# Redesigning a minibinder against an AP2 domain-containing protein

The target is an AP2 domain-containing protein.

Target sequence: MIKDKMHKHLNQVYYSMLARCYDEKHWAYKWYGKRGIGVSDEFSDVAKFRSWAMQNGVEFGLQLDRIDNDKDYSPSNCRWVPEHTNKRNRSDNVKYKGYILRDYLKKLSEENNISFSTLVYRYYRSVKRDDIIVNDETIDDVLLNYKKYDLRQFSKGVDMSGKTIVRDEKGRIVTYY

Starting binder sequence: MITLEQVLALKKDENLVRGAKQYKRTKDSQVLHDIRKVLMEEFGEDFSSDDVKEFIDIILFLQ

Structure prediction before any mutation:
């Protein structure tokens, strides 16, 4: 027997799907309804949608997904997919050298003529890496000399002539200078 | 992986910012999935859930 919680959940999923497709004020309409994505007759009411979902593997924690992103929501084009959870988001209350994060990044931006958006990007990328320590002693180097820490260039075959490359025991590039 | 160029391309998109705010307020995994699909549409590549959460954090911090 379907529980009240799953019934309520599937209603929310259904009406969110309709809003993406048909409500011009919905934040996602630009990428769904405006592109011509709609909902098939097999999902013409919420009861039909719930019946399909229950027969097609819905579980709590799964998201409604279109197999072909250029086609409508329909029984043949929809599936339930899992999400992989991440570590918790860090707090904006972190301080560096006595400044709250936002103020410190603005200070560095002004002092070094590097855009605030760039420093914010560099900060968030760096604090997610286990091989980079970000604290009062390191933050300036990490953010201002970010090229030393940005390994995307190595994986794309960028010329590293004249650079000193630091590698861990498994041969992964940790930094360069 | 989310690039600086991708952040800069979308940091002022009011619709996407509203979606990101909705995710942070509700932690609704369907909203996270929807944002992932939007990023895939915009950039023609796939993104992990970790990438999308990182994008959300950066975009909202920049507001």
């Amino acid at each position: 027997m379907i529980k009240d919680k799953m019934h309520k959940h599937l209603n929310q999923v259904y009406y969110s799907m309709l809003a993406r497709c048909y409500d011009e004020k919905h934040w996602a309409y630009k990428w769904y309804g405006k592109r011509g994505i709609g909902v098939s007759d097999e999902f013409s009411d919420v009861a039909k949608f719930r019946s399909w979902a229950m027969q097609n593997g819905v579980e709590f924690g799964l998201q409604l997904d279109r197999i072909d992103n250029d086609k409508d929501y329909s029984p043949s084009n929809c599936r339930w997919v899992p999400e992989h959870t991440n570590k918790r988001n860090r707090s904006d209350n972190v301080k560096y050298k006595g400044y709250i994060l936002r103020d410190y990044l603005k200070k560095l931006s002004e002092e070094n003529n590097i855009s605030f958006s760039t420093l914010v990007y560099r900060y968030y990328r760096s604090v997610k890496r286990d091989d980079i320590i970000v604290n009062d002693e390191t933050i300036d180097d990490v953010l201002l000399n970010y090229k030393k820490y940005d390994l995307r260039q190595f994986s794309k075959g960028v010329d590293m002539s004249g650079k000193t490359i630091v590698r861990d025991e498994k041969g992964r590039i940790v930094t360069y200078y | 992986m989310i690039t600086l160029e991708q952040v800069l391309a979308l940091k002022k998109d009011e619709n996407l910012v509203r979606g990101a705010k909705q995710y942070k307020r509700t932690k609704d995994s369907q909203v996270l999935h929807d944002i992932r699909k939007v990023l895939m549409e915009e950039f023609g590549e796939d993104f992990s859930s970790d990438d999308v959460k990182e994008f959300i954090d950066i975009i909202l911090f920049l507001q």

All structures and changes in binding described here are computed predictions, not measurements.

## Round 1: H33N

The modeled complex suggests that H33N loosens binding relative to the starting design. In binder helix 3, H33 rests against target Q63 and D65 and hydrogen bonds to D65. Asparagine keeps that bond and adds one to the backbone of target L64, but stops packing against D65. The ring's fit may matter more than an extra hydrogen bond. The starting design remains the running best.

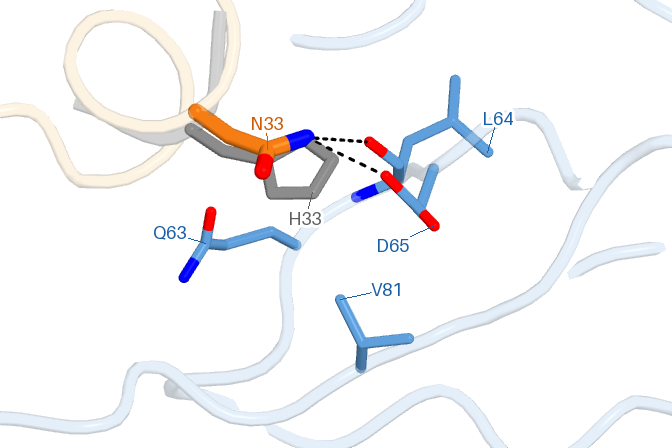
H33N near target Q63, L64 and D65, with the old side chain gray, the new one orange and target residues blue. Dashes in these pictures mark polar contacts in a single prediction; the text counts only contacts that most of the models share.

## Round 2: N15F and V31W

Swap in N15F and V31W, and predicted binding ends up far weaker. N15, in binder helix 2, lies against target W27 and W31, while V31, in helix 3, only grazes W27. The variant cannot be placed reliably, so its contacts are unknown. The added rings may crowd the target's tryptophans, and both are dropped.

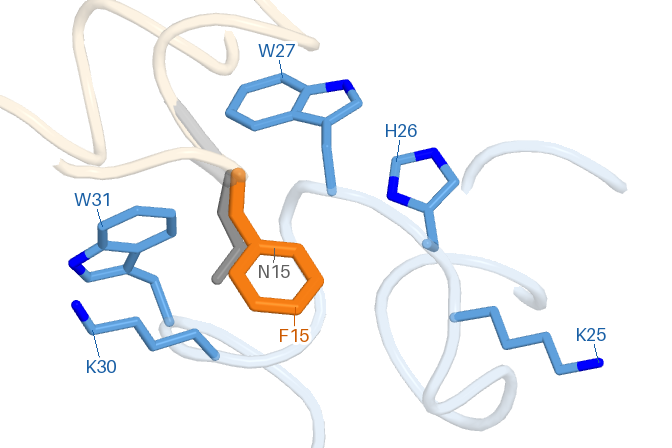
N15F, overlaid on the earlier pose, near target W27, K30 and W31.

## Round 3: S48D

In the binder loop before helix 4, S48D is predicted to strengthen binding. Serine has no lasting contact with the target, whereas aspartate settles against target H84. A carboxylate is a plausible partner for histidine's polar ring, which may explain the gain. S48D joins the running best.

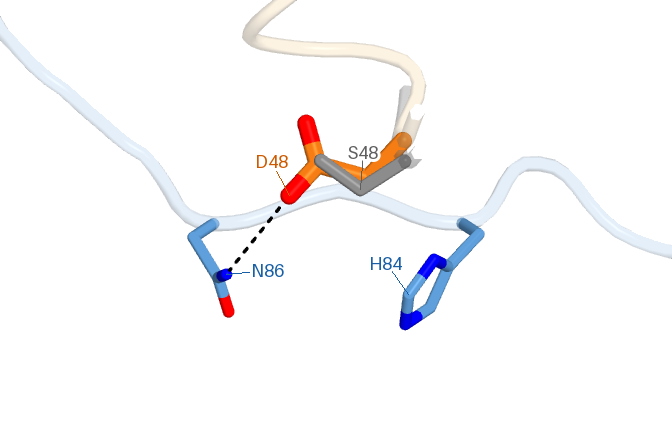
S48D beside target H84 and N86.

## Round 4: D13K and H33M

The model suggests that D13K with H33M leaves affinity lower than before. Binder loop residue D13 forms a salt bridge with target K30 and touches target W31; lysine loses both and brings a like charge near K30. Methionine at binder position 33 still covers target Q63 and D65 but loses the hydrogen bond, and the binder shifts. Either loss could be responsible, and neither replacement is kept.

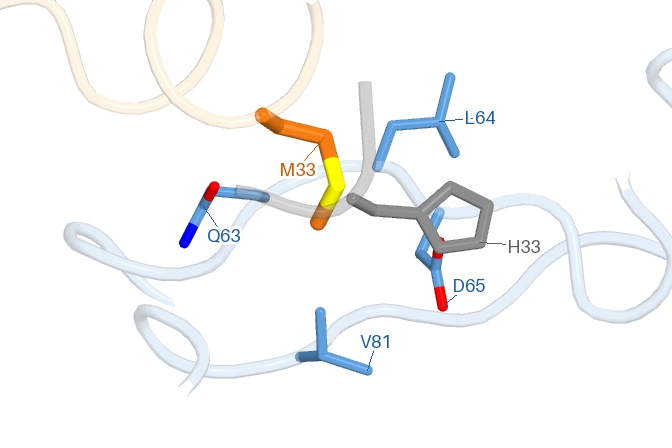
H33M near target Q63, L64 and D65.

## Round 5: R18I and Q30V

Compared with the running best, R18I with Q30V loosens binding in the modeled complex. In binder helix 2, isoleucine preserves R18's contact with target W27 but not its hydrogen bond to the K25 backbone. In helix 3, valine gives up Q30's packing against target Q63 and L64 and its bond to the L64 backbone. Hydrocarbon side chains cannot make these bonds, a likely cost, and the pair is discarded.

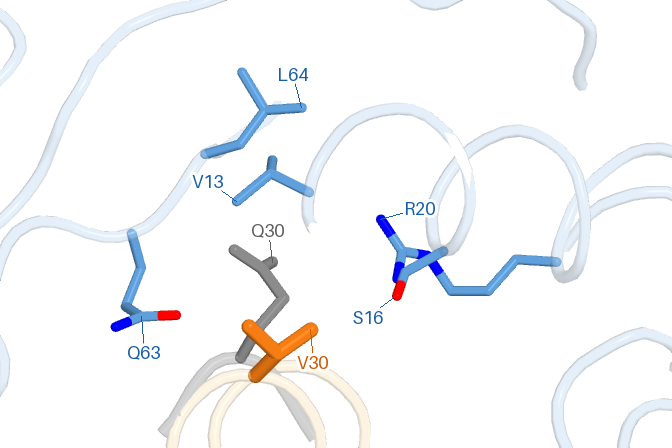
Q30V among target S16, R20, Q63 and L64.

## Round 6: E41R and D57R

With E41R and D57R swapped in, the design is expected to be a stronger binder. E41, in binder helix 3, pairs with target R35 but sits near the like charge of target D70. Arginine reverses this, bridging to D70 while still leaning on the positive R35. In helix 4, D57R gives up a salt bridge to target R90 and finds no stable partner. The D70 bridge may drive the gain, but neither replacement is tested alone. Both are carried forward.

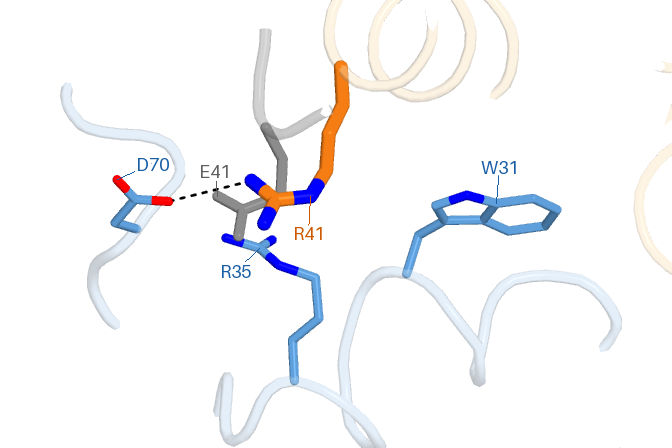
E41R near target W31, R35 and D70.

## Round 7: G19N

In binder helix 2, G19N greatly weakens predicted binding. G19 just brushes target W27, and no dependable complex emerges with asparagine. Glycine, having no side chain, may leave room that the tryptophan needs. The running best keeps G19.

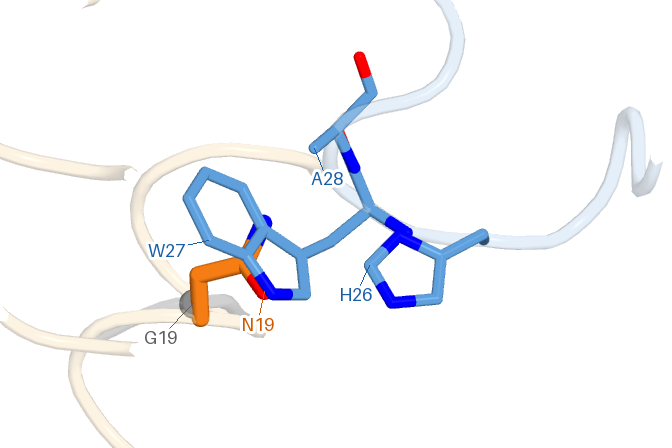
G19N, overlaid on the earlier pose, near target H26, W27 and A28.

## Round 8: V38Y

The model suggests that V38Y leaves affinity far lower than before. In binder helix 3, V38 nestles against both target W27 and W31, but tyrosine reaches only W31. Binder D13 and N15 also lose touch with W31, and D13 loses its bridge to target K30. The larger ring seems to disrupt a closely fitted patch, so valine stays.

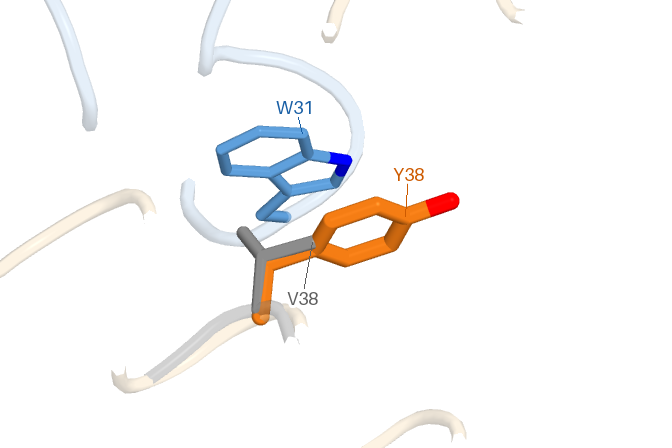
V38Y beside target W31, with the old binder overlaid on the new pose.

## Round 9: Q22K

The modeled complex suggests that Q22K makes little difference to binding. Q22, in binder helix 2, hydrogen bonds to target W27, whereas lysine only skims target H26 and W27. That bond appears dispensable, but lysine offers no advantage and is not adopted.

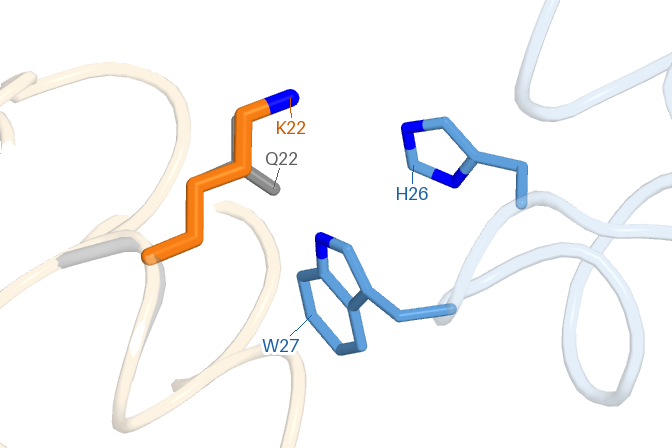
Q22K near target H26 and W27, with the old binder overlaid on the new pose.

## Round 10: D13E and G19Y

Swap in D13E and G19Y, and computed binding ends up much weaker. Glutamate preserves the binder loop's salt bridge to target K30 but loses contact with target W31. Tyrosine at position 19 presses on target W27, while the binder shifts and its R18 lets go of target K25 and W27. Crowding at position 19 would agree with round 7, although D13E may contribute. Both are dropped.

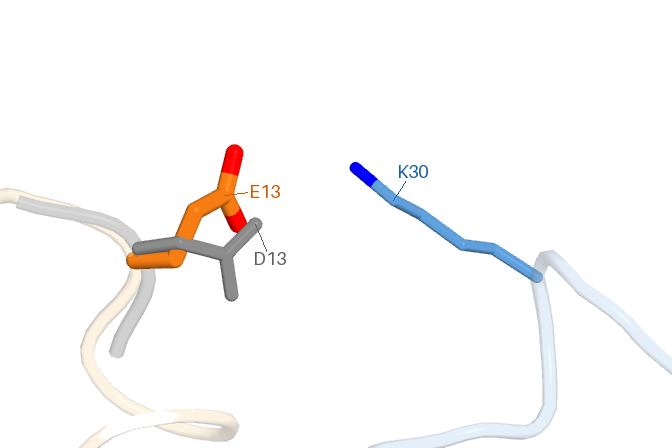
D13E beside target K30, with the old binder overlaid on the new pose.

## Round 11: H33D and D46S

In binder helix 3 and the following loop, H33D and D46S sharply weaken predicted binding. Aspartate at position 33 hydrogen bonds to target Q63, but sets a negative charge beside target D65, histidine's former partner. D46S removes only a glancing contact with target H84. The binder shifts, and its K37 loses a bond to the backbone of target R66. Repulsion from D65 is the likelier cause, though it is not isolated, and neither replacement is kept.

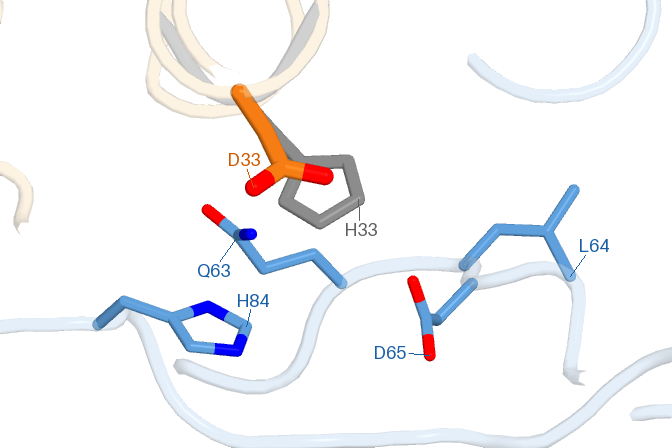
H33D near target Q63 and D65, with the old binder overlaid on the new pose.

## Round 12: R18Y and K37S

The model suggests that R18Y with K37S lowers affinity. K37, in binder helix 3, makes a salt bridge to target D65 and hydrogen bonds to target N69 and the R66 backbone. The short serine loses all of these, merely grazing target Y32. Tyrosine at position 18 keeps contact with target W27 but loses the K25 backbone bond, and the binder moves. The lost polar links probably explain the decline, and the running best stands.

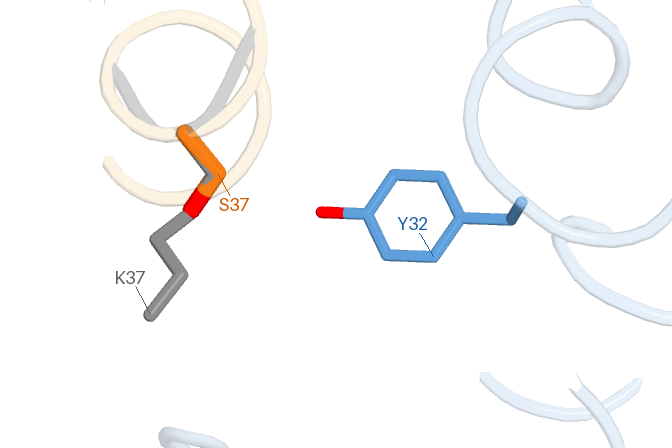
K37S near target Y32, with the old binder overlaid on the new pose.

## Round 13: N15L and V31M

In the modeled complex, N15L with V31M binds about as well as the running best. Leucine at binder position 15 stays against target W27 and W31 and also reaches K30. Methionine, like valine, scarcely meets W27. The binder shifts, and its Q22 and D34 lose their W27 contacts, so gains and losses may cancel. The pair is tolerated, unlike the aromatic pair of round 2, but is not adopted.

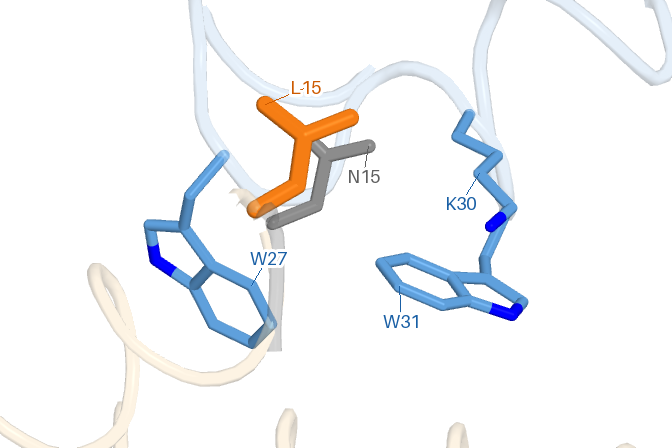
N15L beside target W27, K30 and W31.

## Round 14: G19R and R41P

With G19R and R41P swapped in, the design is expected to be a far weaker binder. No reliable placement is found, so contacts cannot explain the result. Arginine at binder position 19 may crowd target W27, while proline cannot bridge to target D70 and may distort helix 3. Both are discarded.

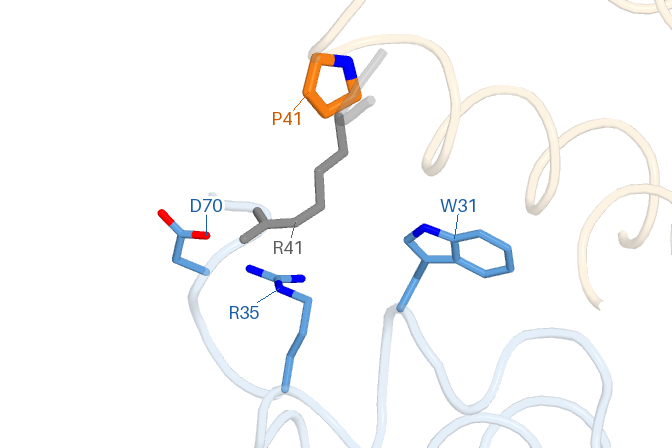
R41P, overlaid on the earlier pose, near target W31, R35 and D70.

## Round 15: R41Y

In binder helix 3, R41Y is predicted to strengthen binding. Tyrosine gives up the salt bridge to target D70 but lies against both target W31 and R35. A neutral ring plausibly suits this spot because it adds packing without facing a like charge, as glutamate does at D70 and arginine at R35. Y41 enters the running best.

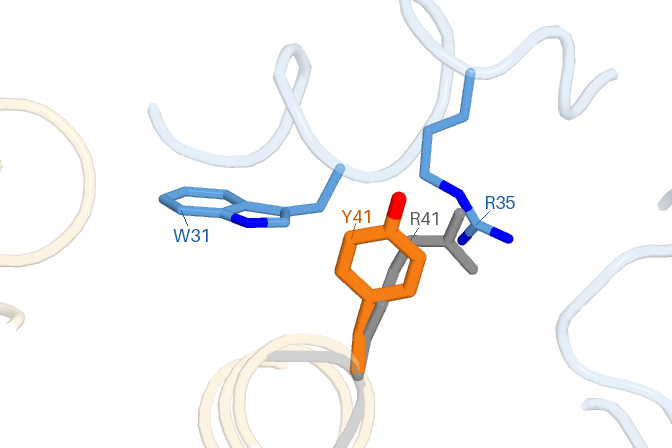
R41Y beside target W31 and R35, with the old binder overlaid on the new pose.

## Round 16: E42Q

The model suggests that E42Q leaves affinity lower than before. At this position in binder helix 3, both side chains hydrogen bond to target W31, and the variant even gains bonds elsewhere. The contacts do not account for the decline. E42 is retained.

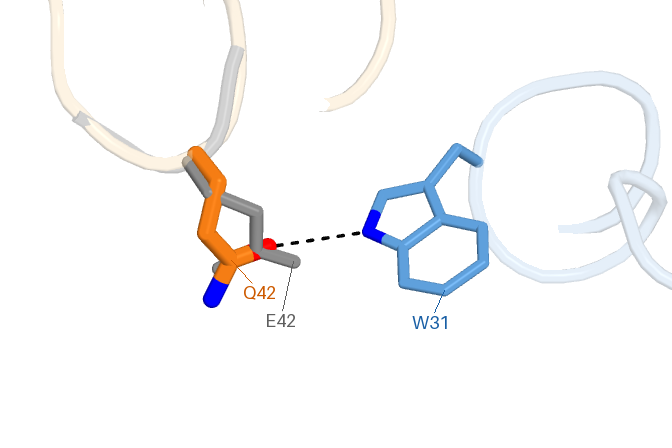
E42Q beside target W31, with the old binder overlaid on the new pose.

## Round 17: L62I

The modeled complex suggests that L62I leaves binding essentially unchanged. In the running best, L62, at the end of binder helix 4, has no persistent target contact, and isoleucine makes none either. This probably explains the neutral result, and leucine stays.

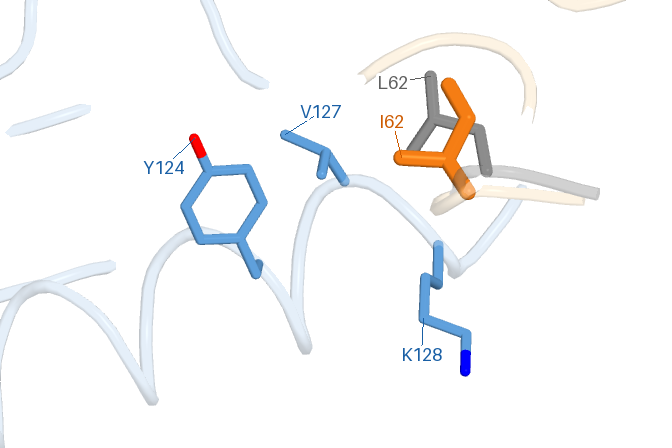
L62I with target Y124, V127 and K128.

## Round 18: N15D and D50E

Swap in N15D and D50E, and predicted binding ends up weaker. Aspartate at binder position 15 gains a salt bridge to target K30 and still touches target W31, but leaves W27. In helix 4, where D50 has no regular partner, glutamate hydrogen bonds to target T85 and touches N86. Losing W27 may outweigh these additions, though the replacements are not separated. Neither is kept.

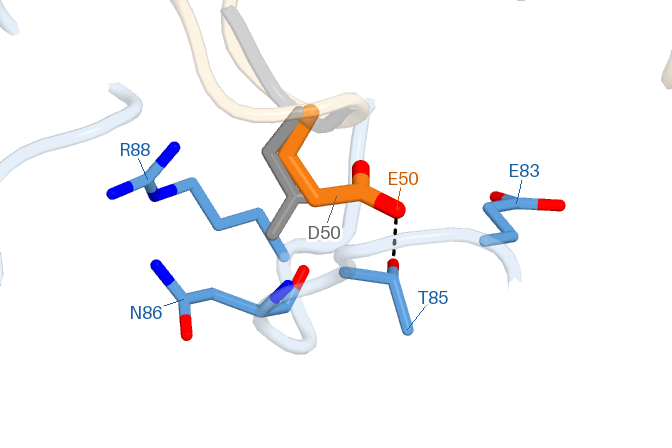
D50E near target T85 and N86, with the old binder overlaid on the new pose.

## The final design

The best design overall comes from round 15. It carries E41Y, S48D and D57R relative to the start, and is predicted to bind far more strongly.

Final binder sequence: MITLEQVLALKKDENLVRGAKQYKRTKDSQVLHDIRKVLMYEFGEDFDSDDVKEFIRIILFLQ

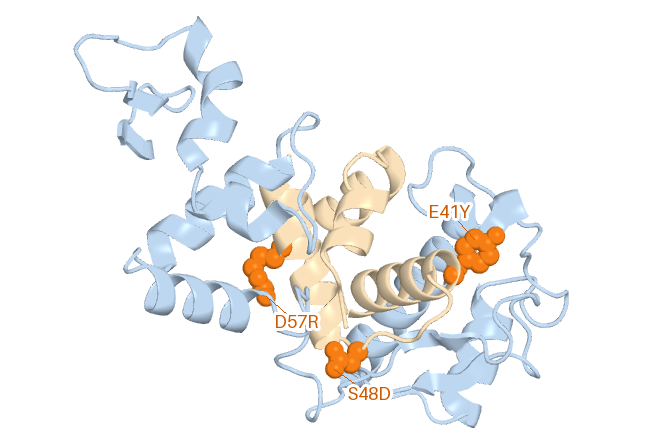
The final complex, with the target pale blue, the binder pale orange and the side chains that differ from the start as orange spheres.

## What this target wants from a binder

The predictions favor a close fit around target W27 and W31: glycine at binder position 19, a compact valine at 38, a neutral aromatic tyrosine at 41 and glutamate at 42. Paired replacements suggest keeping D13 for target K30, R18 for the target K25 backbone, and a modestly sized residue at 15 that touches both tryptophans.

Along target Q63 to N69, they favor hydrogen-bonding side chains on binder helix 3: histidine at 33 and, on paired evidence, glutamine at 30 and lysine at 37. Aspartate at binder position 48 is favored beside target H84. Binder D34 and K53 form salt bridges to target R20 and E83, and binder I58 and F61 cover target Y124, but these positions are untested.

The predictions argue against added bulk at binder positions 19 and 38 and, less directly, against like charges beside target K30 or D65 and trading long polar side chains for ones that cannot keep their bonds.